# Mutating a nanobody against a LITAF domain-containing protein

The target is a LITAF domain-containing protein from *Secundilactobacillus pentosiphilus*.

Target sequence: MTETKEQQGCPYCHEPFKNLLVEPGIAEYITLTGNIYSLTTEIANFGFTNFPLSYCPCCGRKLGDHD

Starting nanobody, numbered sequentially along its chain: QVQLQESGGGLVQAGGSLRLSCAASGSISSIQFTGWYRQAPGKEREFVAGIFRRGIISYADSVKGRFTISRDNAKNTVYLQMNSLKPEDTAVYYCAVISYPAGGIYTGSPSDMNYWGQGTQVTVSS

In silico complex, binder last:
Amino acid sequence: MTETKEQQGCPYCHEPFKNLLVEPGIAEYITLTGNIYSLTTEIANFGFTNFPLSYCPCCGRKLGDHD
Amino acid sequence: QVQLQESGGGLVQAGGSLRLSCAASGSISSIQFTGWYRQAPGKEREFVAGIFRRGIISYADSVKGRFTISRDNAKNTVYLQMNSLKPEDTAVYYCAVISYPAGGIYTGSPSDMNYWGQGTQVTVSS
């Protein structure tokens, strides 16, 4: 399976990882730590959540071991 | 490994101000959250203020409007500006980070932190 042009250029799953959601007190974005992509949501006065991803929720690109 | 060094503590009169610094070194690109915590004698360590990687900020209710957390990414330093200090703010202040979080939900309790500084004493006299 080859990536589409939209997947190759998706700003949400490539550095520097554009925020998927920005609201007062909330930021949601994809992080890459080591070889693990995660969906991270920061929420004021609550904390944050961090969940591993296999696919980009925006463009559908397969994430992780690509080499 | 992340190393944290606090500074800026001291003795101050009630109503006064202090600015604490937390300088981070080591694997700093992995830091997801930096928080200030405090512990008074006979009490459990409690959350004061925190700043997330994308700049979302949280404060404990007891310090809102008096304390301001900020970050200088060029210096890898997080600050706590403490204004209108009260004797009840007397404590050892610690900075701590969450680095390389596993999957899960992190609420900022002390048990979520994986690196701690050694602490700096803040004493507010009446």

All structures and binding effects here are computed rather than measured, and may be mistaken.

## 1. R54A, P101W, Y106R

Binder R54 hydrogen-bonds to target N19 and the P16 and F17 backbone, and lies against Y29 and E42. Binder P101 and Y106 both touch target F48. What does replacing all three do?

Result: The mutant is a far poorer predicted binder, so the starting design remains the incumbent, the best so far. No reliable pose emerges. Alanine cannot supply arginine's side-chain hydrogen bonds, which may contribute.

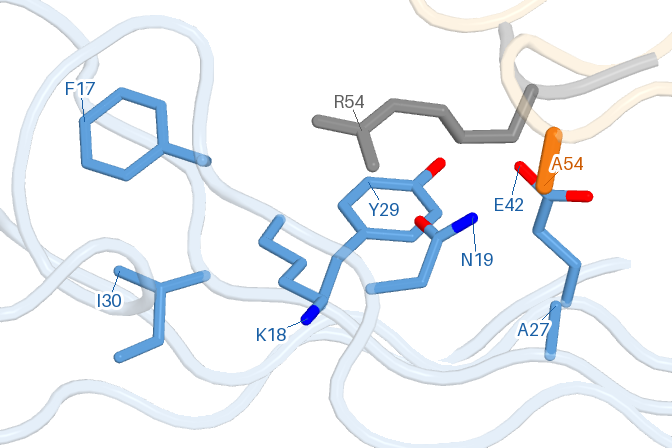
R54A near target F17, N19, Y29 and E42, with the old side chain gray, the new one orange and target residues blue. Here and below, any dashes link polar atoms that lie close in one sampled model; the text counts only contacts that most of the models share.

## 2. F52L, R54K, Y106N

Binder F52 rests on target E42, G47 and F48, R54 reaches target N19, and Y106 pairs backbones with target F48. How does a mutant fare that swaps both rings but keeps position 54 positive?

Result: It is predicted to bind much more weakly and cannot be placed confidently. Lysine may not reproduce arginine's hydrogen bonds, though either lost ring could also matter.

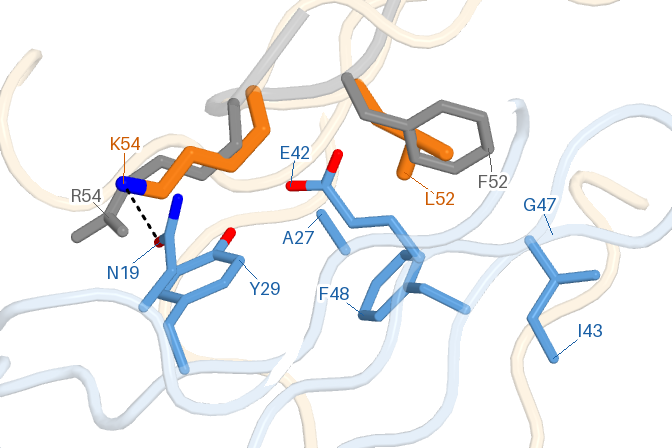
R54K and F52L beside target N19, Y29, E42 and F48.

## 3. R54V, I56M, G104L

Binder R54 bonds to the target loop around F17, I56 covers target G25 to A27, E42 and A44, and G104 pairs backbones with target N50. What follows from these hydrophobic replacements?

Result: Predicted binding is far weaker. V54 still touches target Y29 and E42 but has no bonds to the loop, M56 trades target A27 for I43, and L104 leaves target N50 for F46. The new packing probably fails to repay the lost hydrogen bonds.

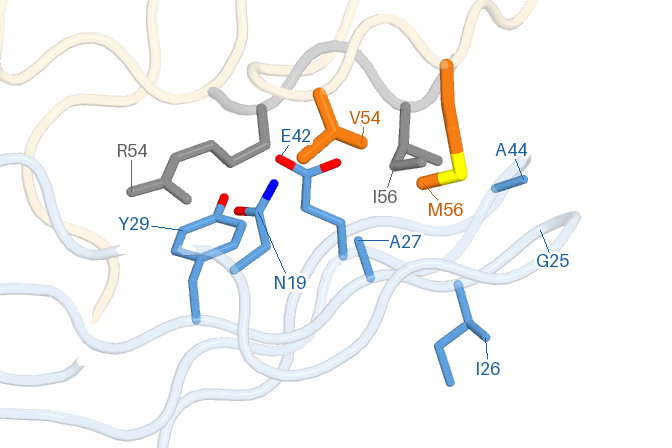
I56M and R54V among target N19, A27, Y29, E42 and A44.

## 4. I57M, I98W, P101N

Binder I57 grazes target A44, while I98 and P101 sit against target F48. What happens when they change together?

Result: The combination is predicted to be very harmful. There is no dependable pose to explain why, although tryptophan might crowd target F48.

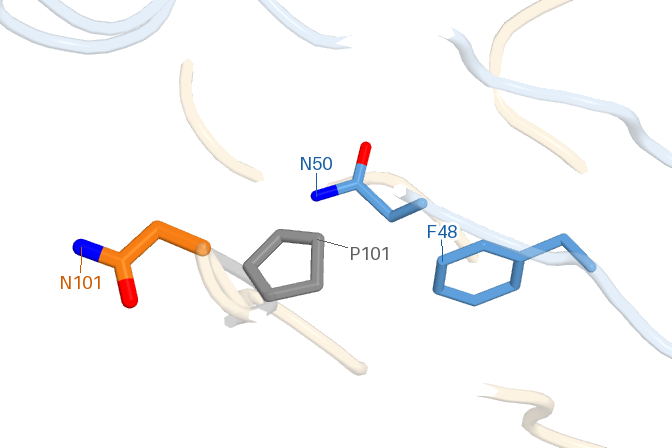
P101N near target F48 and N50, with the mutant laid onto the incumbent's pose.

## 5. S58A, P101L, Y106F

Binder S58 hydrogen-bonds to the target N45 backbone, and P101 and Y106 contact target F48. What comes of removing two hydroxyls and the proline ring?

Result: This is a much poorer predicted binder, with no trustworthy pose. Losing serine's hydrogen bond or loosening the CDR3 loop could be responsible, but the effects cannot be separated.

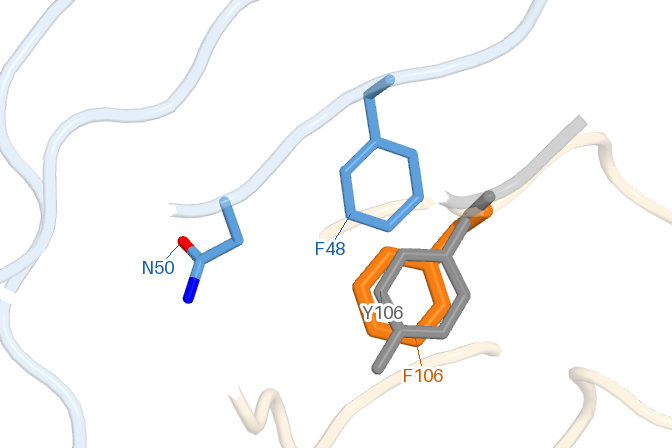
Y106F beside target F48 and N50.

## 6. Q32E, I56T, A102V

Binder Q32 bonds to target Y29 and touches F48, I56 lies along target G25 to A27, and A102 brushes target N50. How does this mutant compare?

Result: It is predicted to bind more weakly. T56 gives up target G25 to A27 but hydrogen-bonds to E42, and the V102 backbone bonds to target N50. E32 keeps its bond to target Y29 but brings a negative charge near E42, a plausible cost.

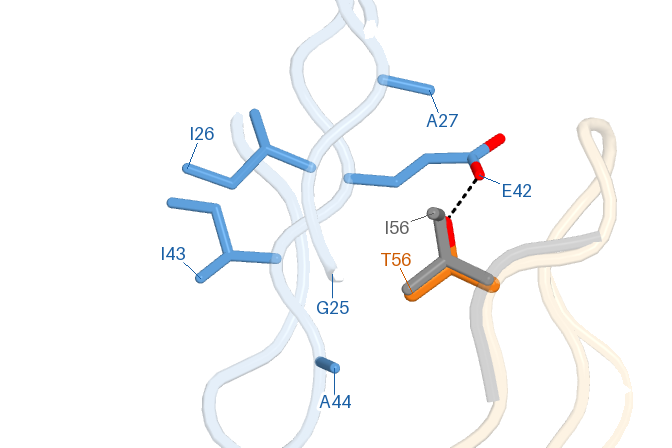
I56T with target G25, A27, E42 and A44.

## 7. I57L, S58K, P101S

Binder I57 scarcely meets target A44, S58 bonds to target N45, and P101 touches target F48 while its backbone bonds to N50. What do these mutations change?

Result: They are predicted to be harmless, without displacing the incumbent. L57 pairs backbones with target N45, K58 bonds to the target F46 backbone, and S101 adds a side-chain bond to target N50. These gains may offset the loss of proline's packing and of the bond from binder Q32 to target Y29.

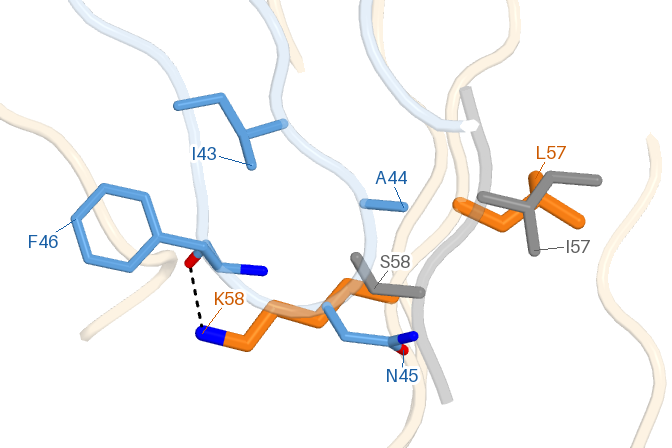
S58K and I57L alongside target A44, N45 and F46.

## 8. F52V, G103V, G104H

Binder F52 covers target E42, G47 and F48, G103 skims target N50 and P52, and G104 bonds to target N50. What if the first shrinks and the glycines gain side chains?

Result: Predicted binding falls sharply, and the pose is uncertain. Glycine allows backbone shapes that other residues resist, so CDR3 may be distorted.

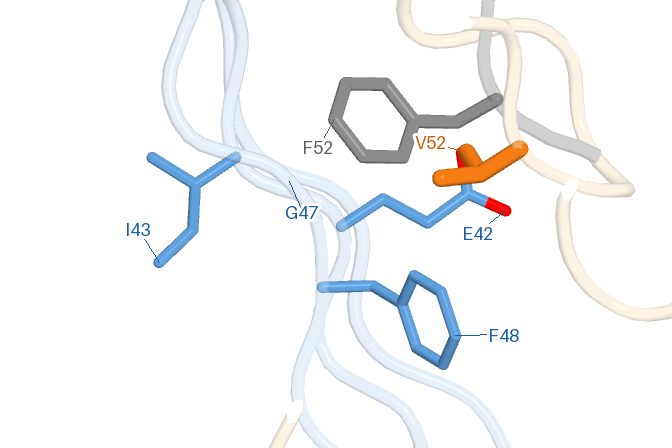
F52V facing target E42, G47 and F48.

## 9. R53P, S58Q, Y100R

The binder R53 backbone bonds to target E42, S58 bonds to target N45, and Y100 leans on target T33. How does replacing them turn out?

Result: A far poorer predicted binder emerges. P53 touches target T40 and F48 but loses the E42 bond, probably because proline has no backbone NH. Q58 and R100 make only glancing contact, and binder R54 loses its bond to target P16.

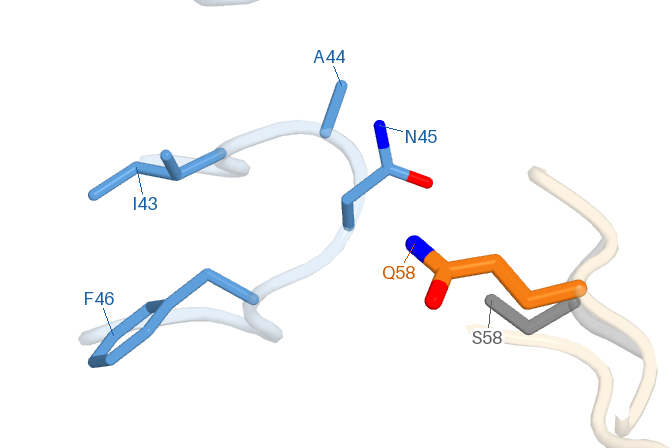
S58Q near target I43 to F46, with the incumbent laid onto the mutant's pose.

## 10. F52L, I57L, G108F

Binder F52 contacts target E42, G47 and F48, I57 grazes target A44, and G108 has no steady partner. What is the effect of two leucines and a phenylalanine here?

Result: The mutant is predicted to bind more tightly and becomes the incumbent, carrying all three mutations forward. L52 retains target E42 and F48, L57 remains peripheral, and F108 settles against target N45, F46 and G47. The binder Y59 backbone also gains a bond to target N45. The added aromatic packing is a likely contributor, though it is not tested alone.

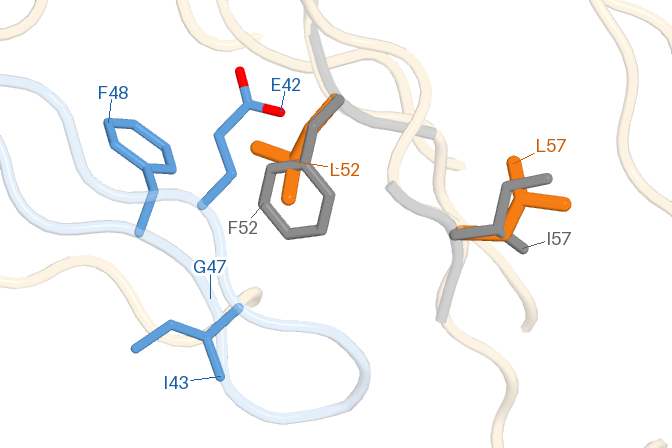
F52L and I57L with target E42, I43, G47 and F48.

## 11. L52F, S58T, Y106R

Binder L52 touches target E42 and F48, S58 bonds to target N45, and Y106 lies on target F48. What happens when phenylalanine returns alongside two other changes?

Result: Together they are predicted to be very harmful. F52 contacts target E42, I43, G47 and F48, while T58 and R106 keep their predecessors' partners. Bonds from binder Q32 to target E42 and binder Y59 to target N45 disappear, but the contacts hardly explain so large a drop.

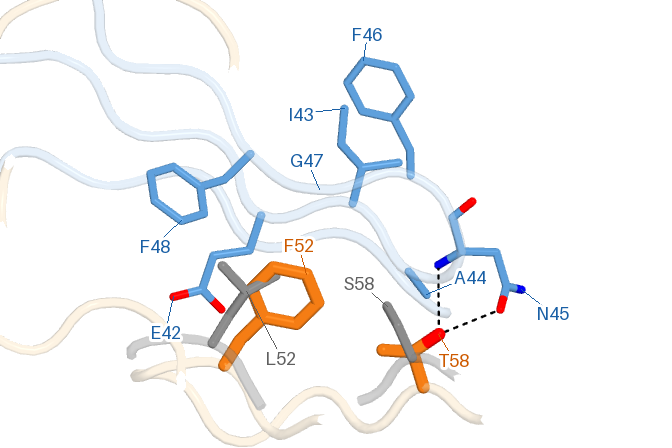
L52F and S58T along target E42 to F48.

## 12. Q32P, F33L, I56T

Binder Q32 now bonds to target Y29 and E42, F33 only brushes target F48, and I56 spans target G25 to A27, E42 and A44. How does this set fare?

Result: Predicted binding is about unchanged, and the incumbent stays. P32 and L33 rest on target F48, and T56 hydrogen-bonds to target E42. That bond and a new backbone pairing of binder F108 with target F46 may balance losses that include glutamine's hydrogen bonds.

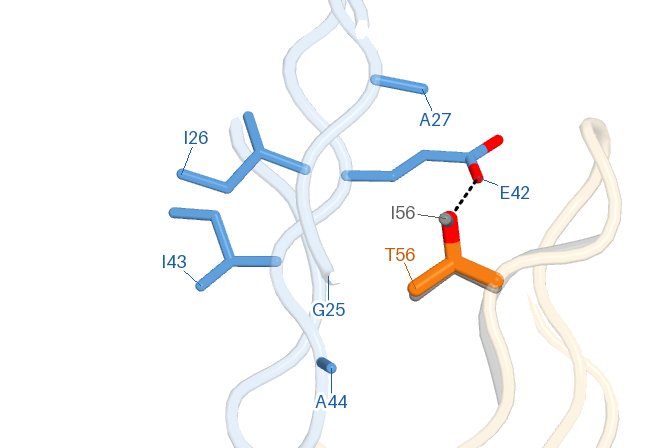
I56T amid target G25, I26, A27, E42 and A44.

## 13. L52R, R54S, G104P

Binder L52 sits against target E42 and F48, R54 bonds to target P16, F17 and N19, and G104 pairs with target N50. What does moving the arginine and adding a proline do?

Result: The mutant is predicted to bind far more weakly, with no convincing pose. Serine is probably too short to reach the target loop, and proline may disrupt the backbone pairing.

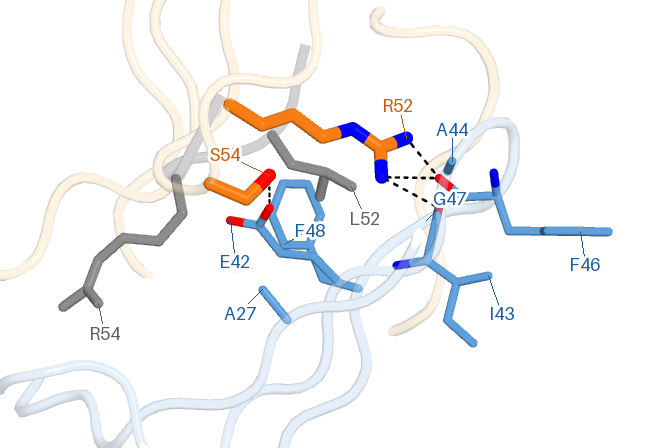
R54S and L52R near target A27, E42, G47 and F48.

## 14. L52F, R54A, I56T

Binder L52, R54 and I56 all touch target E42, with R54 also reaching the target loop around F17. What follows when this CDR2 cluster changes?

Result: It is a poorer predicted binder. F52 adds contact with target G47 and T56 bonds to target E42. A54 keeps its backbone bond to target E42 but loses the loop, the likeliest cost, although reverting position 52 may also count.

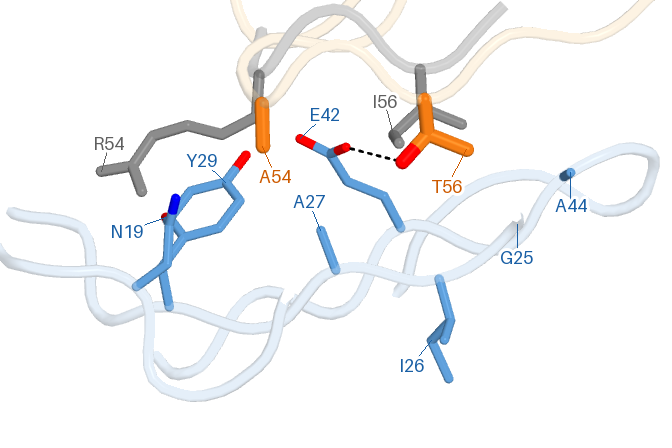
I56T and R54A with target N19, G25, Y29, E42 and A44.

## 15. R53H, I98V, Y100S

Binder R53 bonds through its backbone to target E42, I98 touches target F48, and Y100 touches target T33. How do smaller side chains perform?

Result: The mutations are predicted to be harmless, and the incumbent is kept. H53 preserves the backbone bond and adds a bond to target Y29, and V98 still reaches target F48. S100 nearly lets go of target T33, suggesting that this contact matters little.

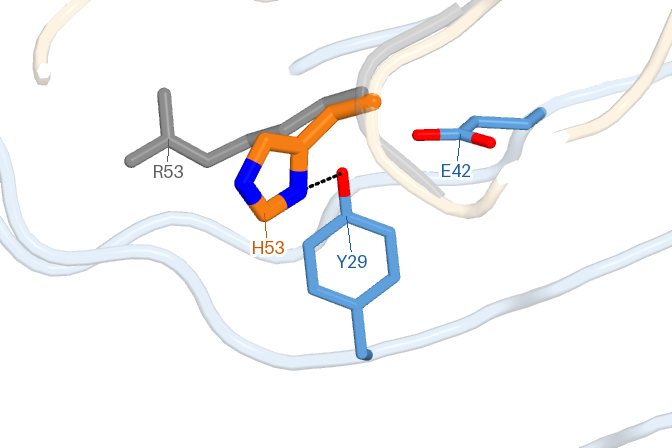
R53H beside target Y29 and E42.

## 16. L52K, S58Q, T107I

Binder L52 contacts target E42 and F48, S58 bonds to target N45, and T107 skims target F46 and G47. What does this set, with a positive charge at 52, do?

Result: Binding is predicted to be much weaker. K52 lies against target E42 and bonds to the I43 backbone. Q58 lacks serine's hydrogen bond, and I107 meets target F46 while binder F108 loses it. Disturbance around target N45 and F46 may outweigh any charge attraction.

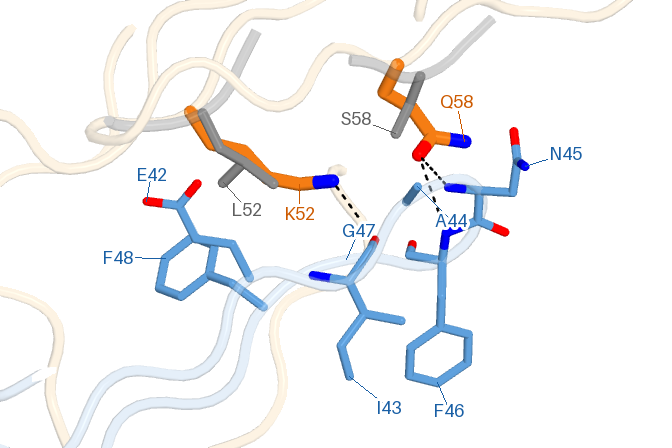
L52K and S58Q near target E42, I43, N45 and F46.

## 17. F33L, L52E, I56T

Binder F33 grazes target F48, L52 contacts target E42 and F48, and I56 covers target G25 to A27, E42 and A44. What does this set, with a negative charge at 52, do?

Result: The mutant is a better predicted binder and becomes the incumbent. L33 rests on target F48, T56 bonds to target E42, and the backbones of binder A102 and F108 gain bonds to target N50 and F46, respectively. E52 touches target G47 and sits close to the like-charged E42, so its contacts do not explain the gain. Mutant 12 shares F33L and I56T but also carries Q32P, so L52E cannot be credited alone.

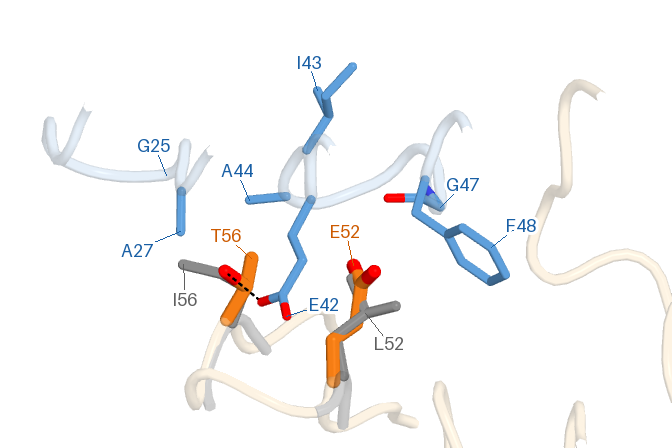
I56T and L52E among target E42, A44, G47 and F48.

## What the predictions favor

The best design overall carries F33L, F52E, I56T, I57L and G108F, and is a far better predicted binder than the start.

Final sequence: QVQLQESGGGLVQAGGSLRLSCAASGSISSIQLTGWYRQAPGKEREFVAGIERRGTLSYADSVKGRFTISRDNAKNTVYLQMNSLKPEDTAVYYCAVISYPAGGIYTFSPSDMNYWGQGTQVTVSS

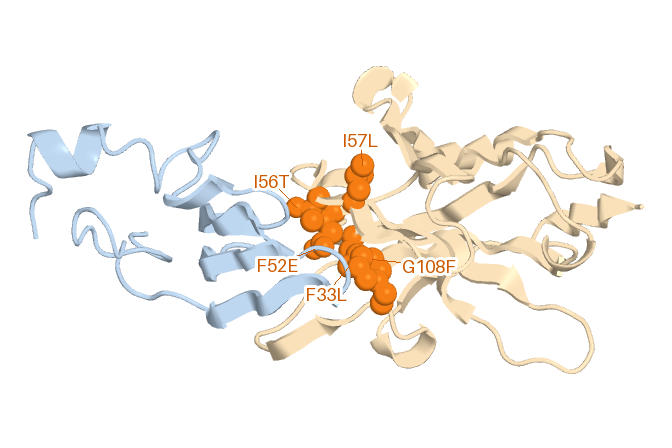
The final complex, with the target pale blue, the binder pale orange and side chains that differ from the start as orange spheres.

Because mutations always come in groups, preferences at single positions are inferences. In CDR2, the predictions favor arginine at binder position 54, long enough to hydrogen-bond to target P16, F17 and N19; every mutant replacing it fares worse. They also favor a backbone NH at 53 for target E42, with threonine at 56 offering another bond to that residue. Serine at 58 suits target N45, though lysine is tolerated in one combination. Position 52 follows no simple charge rule, since leucine and glutamate both appear in improved designs.

Around target F46 to F48, the predictions favor hydrophobic side chains at binder positions 33, 98 and 105, tyrosine at 106 and phenylalanine at 108. Backbone pairing of binder G104, Y106 and F108 with target N50, F48 and F46 holds CDR3 along the target strand. Binder positions 32 and 100 look more forgiving.

The changes to avoid, on these predictions, are replacing binder R54, G104 or Y106, and introducing proline at 53 or glutamine at 58. At 101, serine is tolerated, while tryptophan, leucine and asparagine appear only in far poorer predicted binders.